Scientist: The target is the flagellar secretion chaperone FliS from Chloroflexota.

Target sequence: MKLPNPYQQYQATQIQTASTGELVLLLYDGAVRFLSRAQAALAERRLDDASADLVRAQEIVLELVAGLDLERGGALAANLRELYLFIYKTLLEANLRKDGTAIATALRLLEPVRSAWQAVVRGEAEAVQPARGGMVA

Starting minibinder: SNELYMILSMAIKVVKTIKLLIKMSKAKLKKSKDPDEKERLKSTISYIEFKLEEFEELAEEYKREVEEEEENQ

Colleague: All structures and effects on binding here are computational predictions from a model, not measurements.

Scientist: What happens with I to R at position 7 and Y to A at position 47 of the binder?

Colleague: The variant scores far below the starting design. On the binder's first helix, R7 touches the target's T105 as I7 did, but brings a charge there. On the second helix, alanine gives up the tyrosine's contacts with the target's S115 and A119. Either mutation could be responsible.

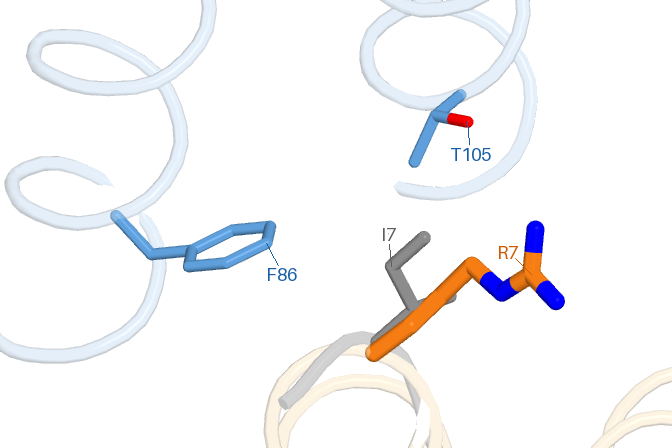
I to R at position 7 beside the target's F86 and T105, with the old side chain gray, the new one orange and target residues blue. Only one of the repeated predictions is pictured each time, with dashes for its possible hydrogen bonds; some don't hold up in repeat predictions, and the text doesn't count them.

Scientist: And I to R at position 7 alone?

Colleague: Again a large predicted loss, so this mutation is damaging by itself. The contact with the target's T105 persists, but arginine gains no salt bridge. A long, charged side chain probably fits poorly where a nonpolar one sat.

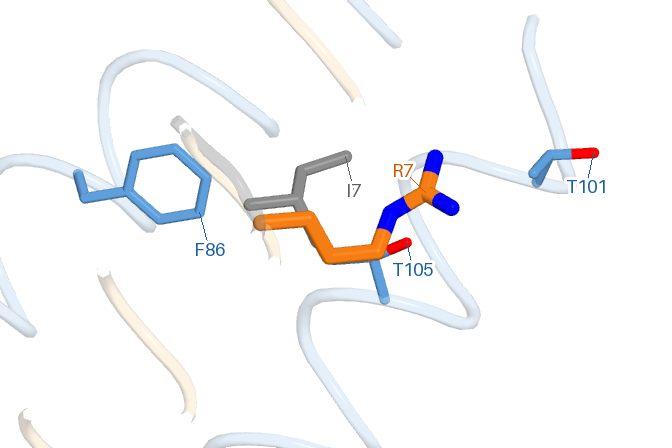
I to R at position 7, with the target's F86, T101 and T105.

Scientist: How about I to W at position 7?

Colleague: It ranks far worse than the start. Tryptophan keeps the target's T105, hydrogen-bonds to its backbone and reaches R108 and L109 too. The added contacts don't explain the drop, though the site may need something as compact as isoleucine.

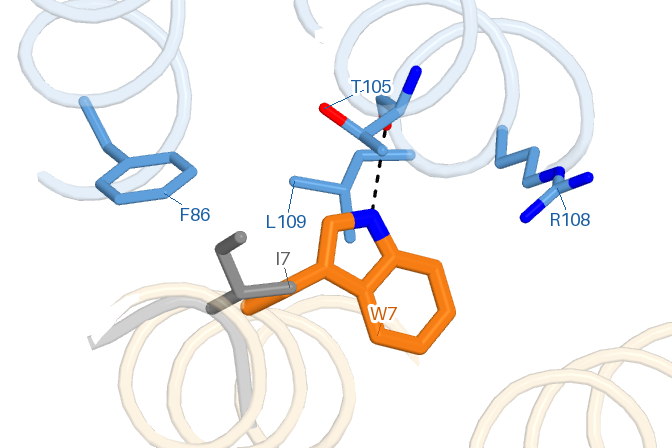
I to W at position 7, with the target's F86, T105, R108 and L109.

Scientist: What does L to N at position 21 do?

Colleague: It is predicted to weaken binding sharply. L21, on the first helix, rests against the target's L76, and with asparagine the model cannot place the binder reliably. A polar amide is plausibly a poor substitute in that hydrophobic contact.

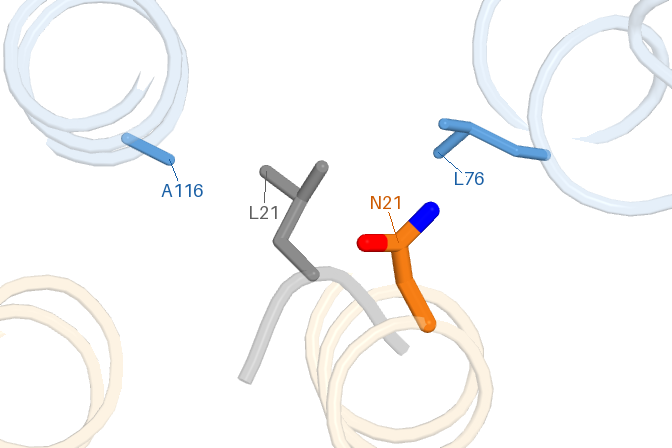
L to N at position 21, with the target's L76 and A116.

Scientist: What about F to G at position 55?

Colleague: The variant ranks about level with the start. F55, on the second helix, lies against the target's P112, which glycine only grazes. Elsewhere the binder's M10 gains the target's L83, L58 gains L109 and E61 forms a salt bridge with R108, while T44 loses V120. The ring seems dispensable, or those shifts compensate.

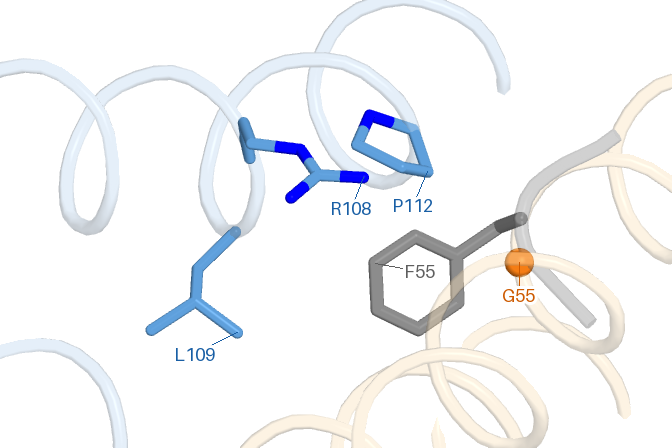
F to G at position 55, with the target's R108, L109 and P112.

Scientist: And L to V at position 58?

Colleague: That gives a clear predicted gain and becomes the running best. The shorter valine, on the second helix, still touches the target's R108. The binder's E61 now pairs with R108, and its M10 reaches the target's L83. Valine may leave room for that salt bridge, but both contacts also appeared in the previous variant without a gain, so they are an incomplete explanation.

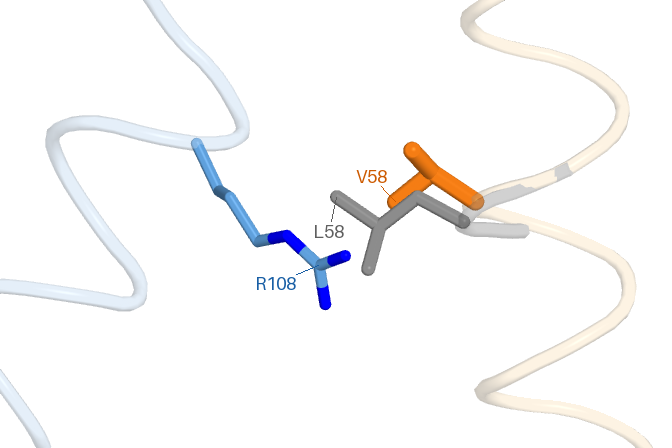
L to V at position 58, with the target's R108.

Scientist: With V58 carried forward, what about I to D at position 7 and M to L at position 10?

Colleague: The predicted effect is strongly negative, and no reliable bound arrangement emerges. I7 met the target's T105, while M10, a turn along the helix, lay among its L83, F86 and L109. Aspartate puts a charge at an already sensitive position, and branched leucine may fit differently from flexible methionine. Their effects can't be separated.

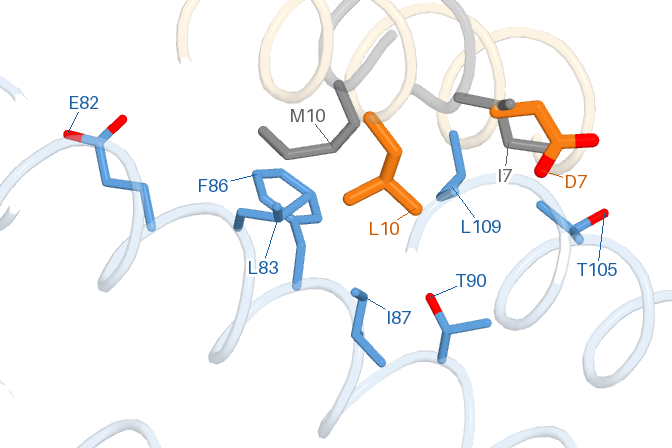
M to L at position 10 and I to D at position 7, with the target's E82, L83, F86, I87, T90, T105 and L109.

Scientist: Next, M to R at position 10 with L to M at position 20?

Colleague: This scores far below the running best. R10 retains the target's F86 but loses L83 and L109, whereas M20, also on the first helix, keeps leucine's contacts with the target's A75 and L76. I suspect the charge entering a hydrophobic patch, though neither mutation appears alone.

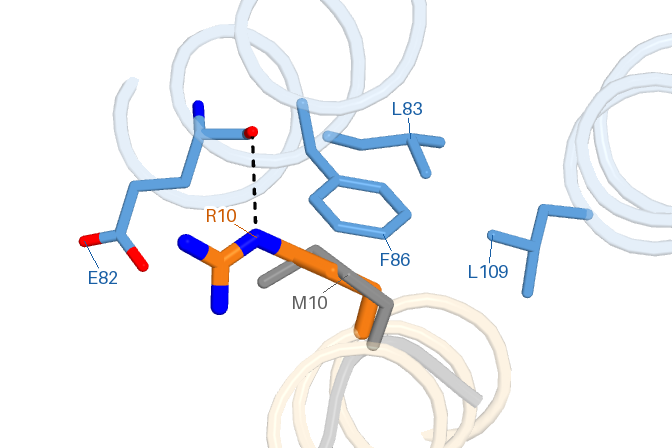
M to R at position 10, with the target's E82, L83, F86 and L109.

Scientist: How do L to I at position 21 and R to Y at position 40 fare?

Colleague: There is essentially no predicted change. I21 holds the target's L76 but lets go of A116. On the second helix, Y40 touches the target's E126 and A127 as arginine did, without the hydrogen bond to the G123 backbone. Staying hydrophobic may be enough at position 21, and that bond looks optional.

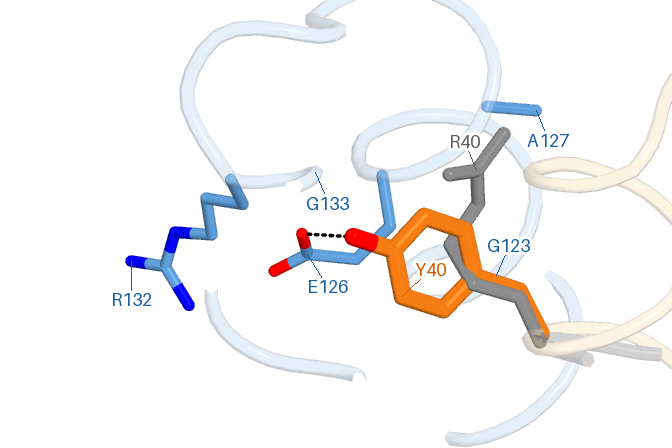
R to Y at position 40, with the old binder laid onto the new pose and the target's G123, E126, A127, R132 and G133.

Scientist: What of V to E at position 58?

Colleague: It ranks worse than the running best. Valine's nonpolar contact with the target's R108 becomes a salt bridge, which sounds attractive. But the binder's E61 already pairs with that arginine, so another carboxylate may add repulsion and a cost for shedding water.

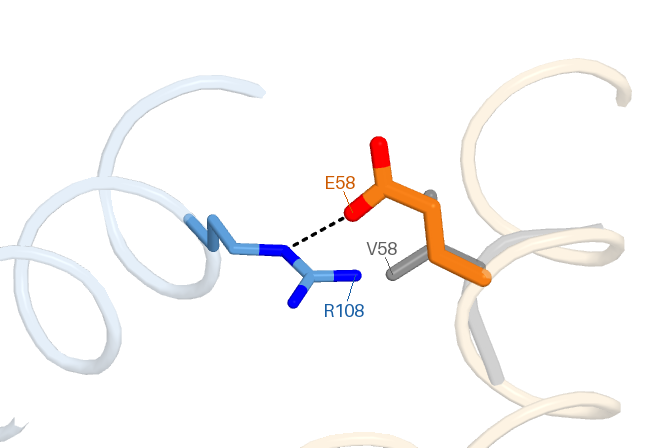
V to E at position 58, with the target's R108.

Scientist: And T to I at position 17 with L to N at position 20?

Colleague: The pair is predicted to strengthen binding, making this the running best. T17, on the first helix, touched only the target's L80, and isoleucine reaches L76, N79 and V113 as well. N20 keeps the target's L76 and loses A75. Filling a largely hydrophobic hollow with isoleucine is a plausible reason, but the gain belongs to both mutations together.

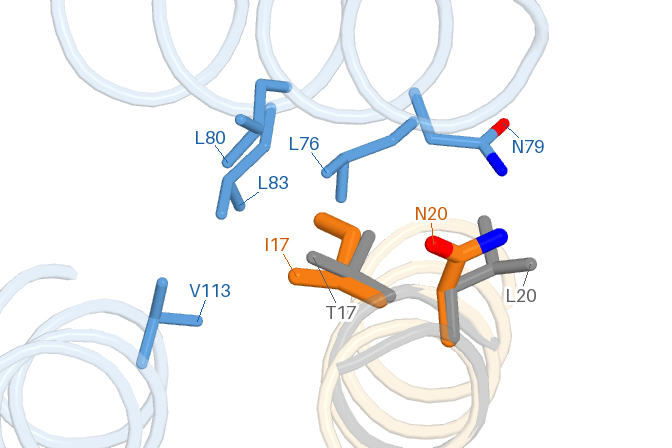
T to I at position 17 and L to N at position 20, with the old binder laid onto the new pose and the target's L76, N79, L80, L83 and V113.

Scientist: Keeping those, what about I to M at position 18 and K to V at position 51?

Colleague: The variant scores on a par with the running best. On the first helix, M18 keeps the target's P112 but loses A116. On the second, V51 keeps lysine's contact with the target's S115 and adds P112. The binder's T44 also gains the target's V120 while I17 loses V113, so small changes may cancel.

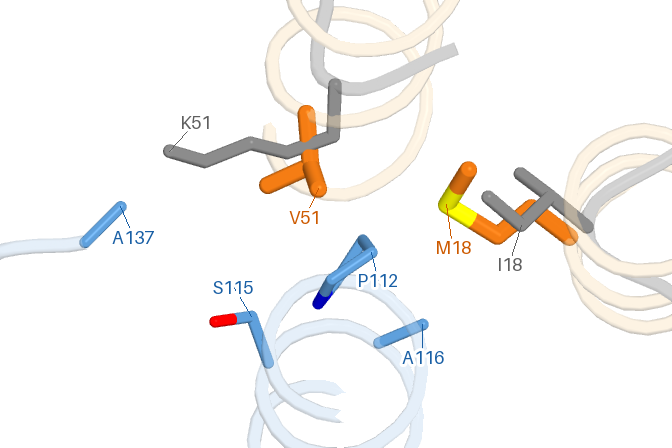
I to M at position 18 and K to V at position 51, with the target's P112, S115, A116 and A137.

Scientist: Then I to G at position 18 with Y to L at position 47?

Colleague: A large predicted loss. Glycine has no lasting contact where I18 covered the target's P112 and A116, and L47 keeps the target's A119 but not S115. Glycine probably leaves a cavity and loosens the helix, although the leucine may contribute.

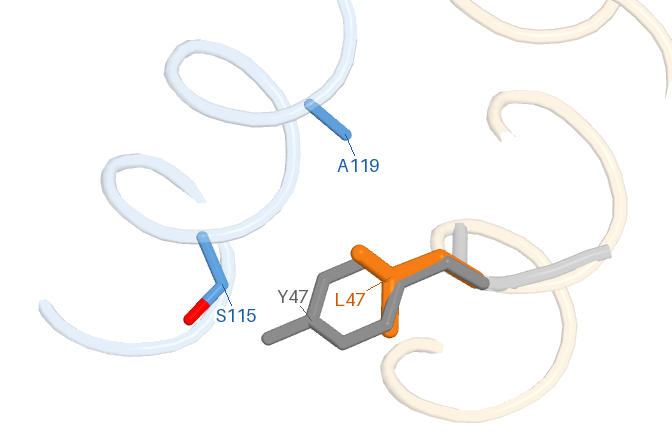
Y to L at position 47, with the target's S115 and A119.

Scientist: What does T to A at position 44 do?

Colleague: The ranking hardly moves. Alanine, on the second helix, still touches the target's A119 but cannot make threonine's hydrogen bond to its backbone. The binder's R40 also loses its bond to the target's G123, though R40 and L41 now rest against that glycine. These hydrogen bonds appear replaceable.

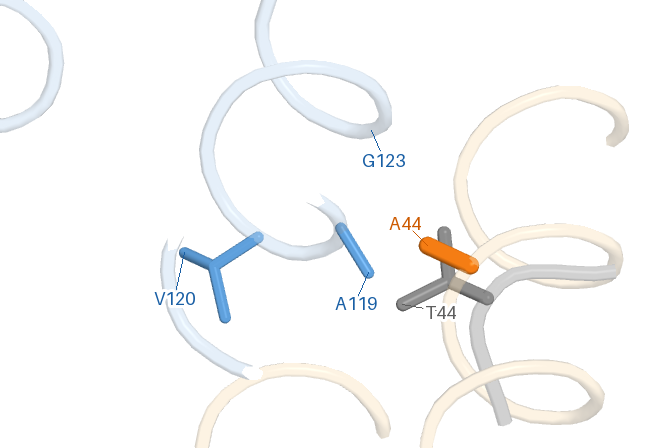
T to A at position 44, with the target's A119, V120 and G123.

Scientist: How about V to H at position 14 and E to L at position 61?

Colleague: They rank far worse, and the model is left unsure where the binder sits. V14, on the first helix, nestled among the target's L83, L109, P112 and V113, where a larger, polar histidine probably fits badly. Leucine also cannot make E61's salt bridge with the target's R108, so either could matter.

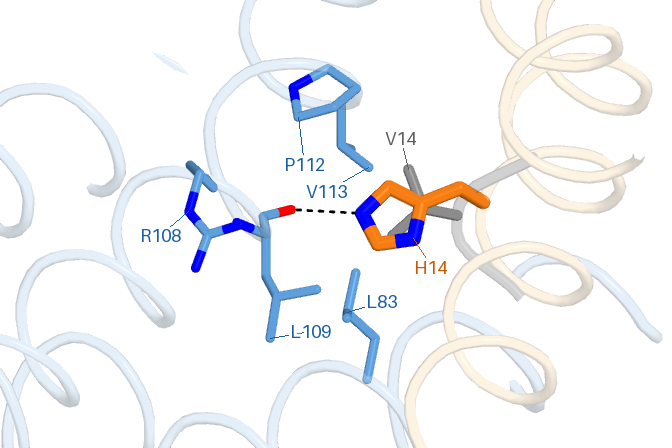
V to H at position 14, with the target's L83, R108, L109, P112 and V113.

Scientist: And M to A at position 6 with Y to F at position 47?

Colleague: The predicted effect is neutral. Alanine, early in the first helix, only brushes the target's F86, which methionine leaned against. F47 keeps the target's A119 and loses S115, while the binder's M10 picks up the target's E82. Neither M6's length nor Y47's hydroxyl seems essential.

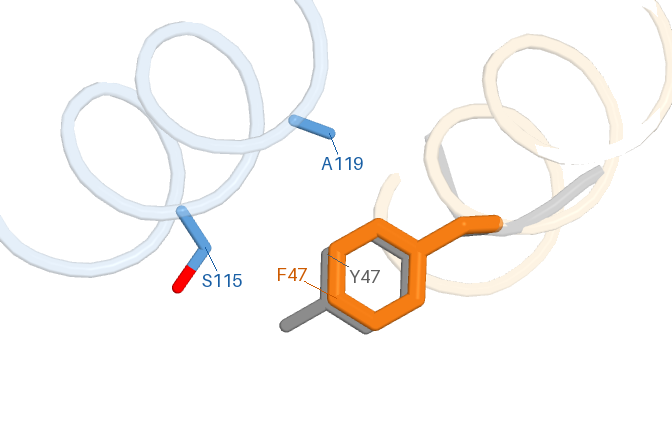
Y to F at position 47, with the target's S115 and A119.

Scientist: What about M to F at position 10 and I to V at position 17?

Colleague: That scores far below the running best. F10 keeps the target's L83 and F86 but trades L109 for E82. V17 keeps the target's L76, L80 and V113 and loses N79. New polar links, from the binder's E3 to the target's R97 and from K13 to N79, don't rescue it. The rigid ring may fit poorly, or valine may underfill its site.

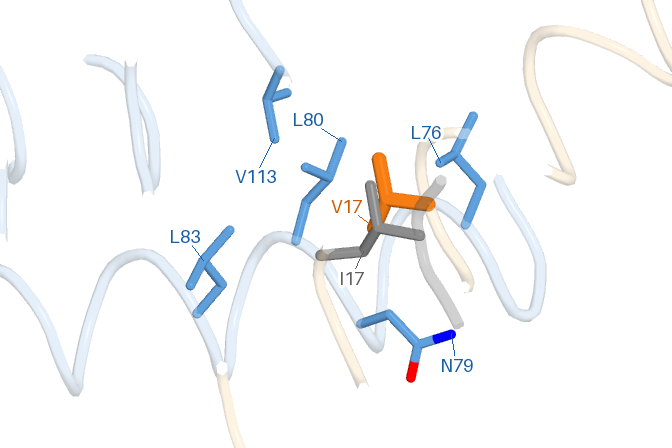
I to V at position 17, with the target's L76, N79, L80, L83 and V113.

Scientist: Which design is best overall?

Colleague: The one carrying L to V at position 58, T to I at position 17 and L to N at position 20. It ranks far better than the start, with a confidently predicted interface.

Its sequence: SNELYMILSMAIKVVKIIKNLIKMSKAKLKKSKDPDEKERLKSTISYIEFKLEEFEEVAEEYKREVEEEEENQ

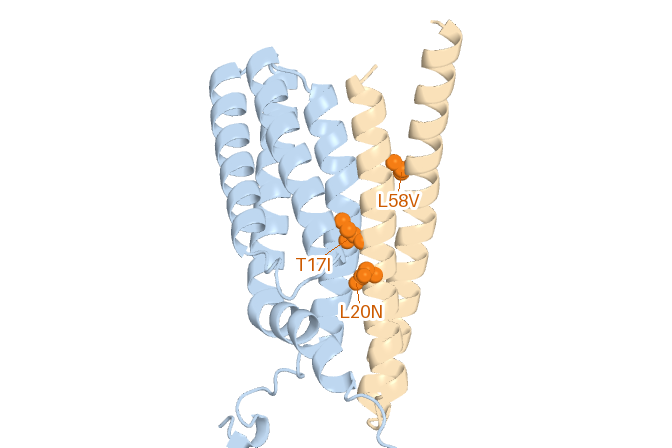
The final complex, with the target pale blue, the binder pale orange and side chains that differ from the start as orange spheres.

Scientist: So what does this target want from a binder?

Colleague: The predictions favor a closely fitted hydrophobic stripe on the binder's first helix. That means compact I7 at the target's T105, flexible M10 at L83, F86 and L109, small V14 between L83 and P112, and I17 at L76, L80 and V113. Binder positions 18 and 21 suit aliphatic side chains near the target's P112, A116 and W117. The evidence for positions 10, 14, 17 and 18 comes from paired mutations, so it is less certain.

On the second helix, valine is preferred to leucine or glutamate at position 58. The favored design also has salt bridges from its E61, K13 and K28 to the target's R108, E82 and E124, respectively, though their individual worth is unknown. Binder positions 6, 20, 40, 44, 51 and 55 look more forgiving, and 47 accepts phenylalanine.

Avoid charges, strongly polar groups, bulky rings and glycine in the hydrophobic stripe, and don't assume that an extra contact or salt bridge improves predicted binding.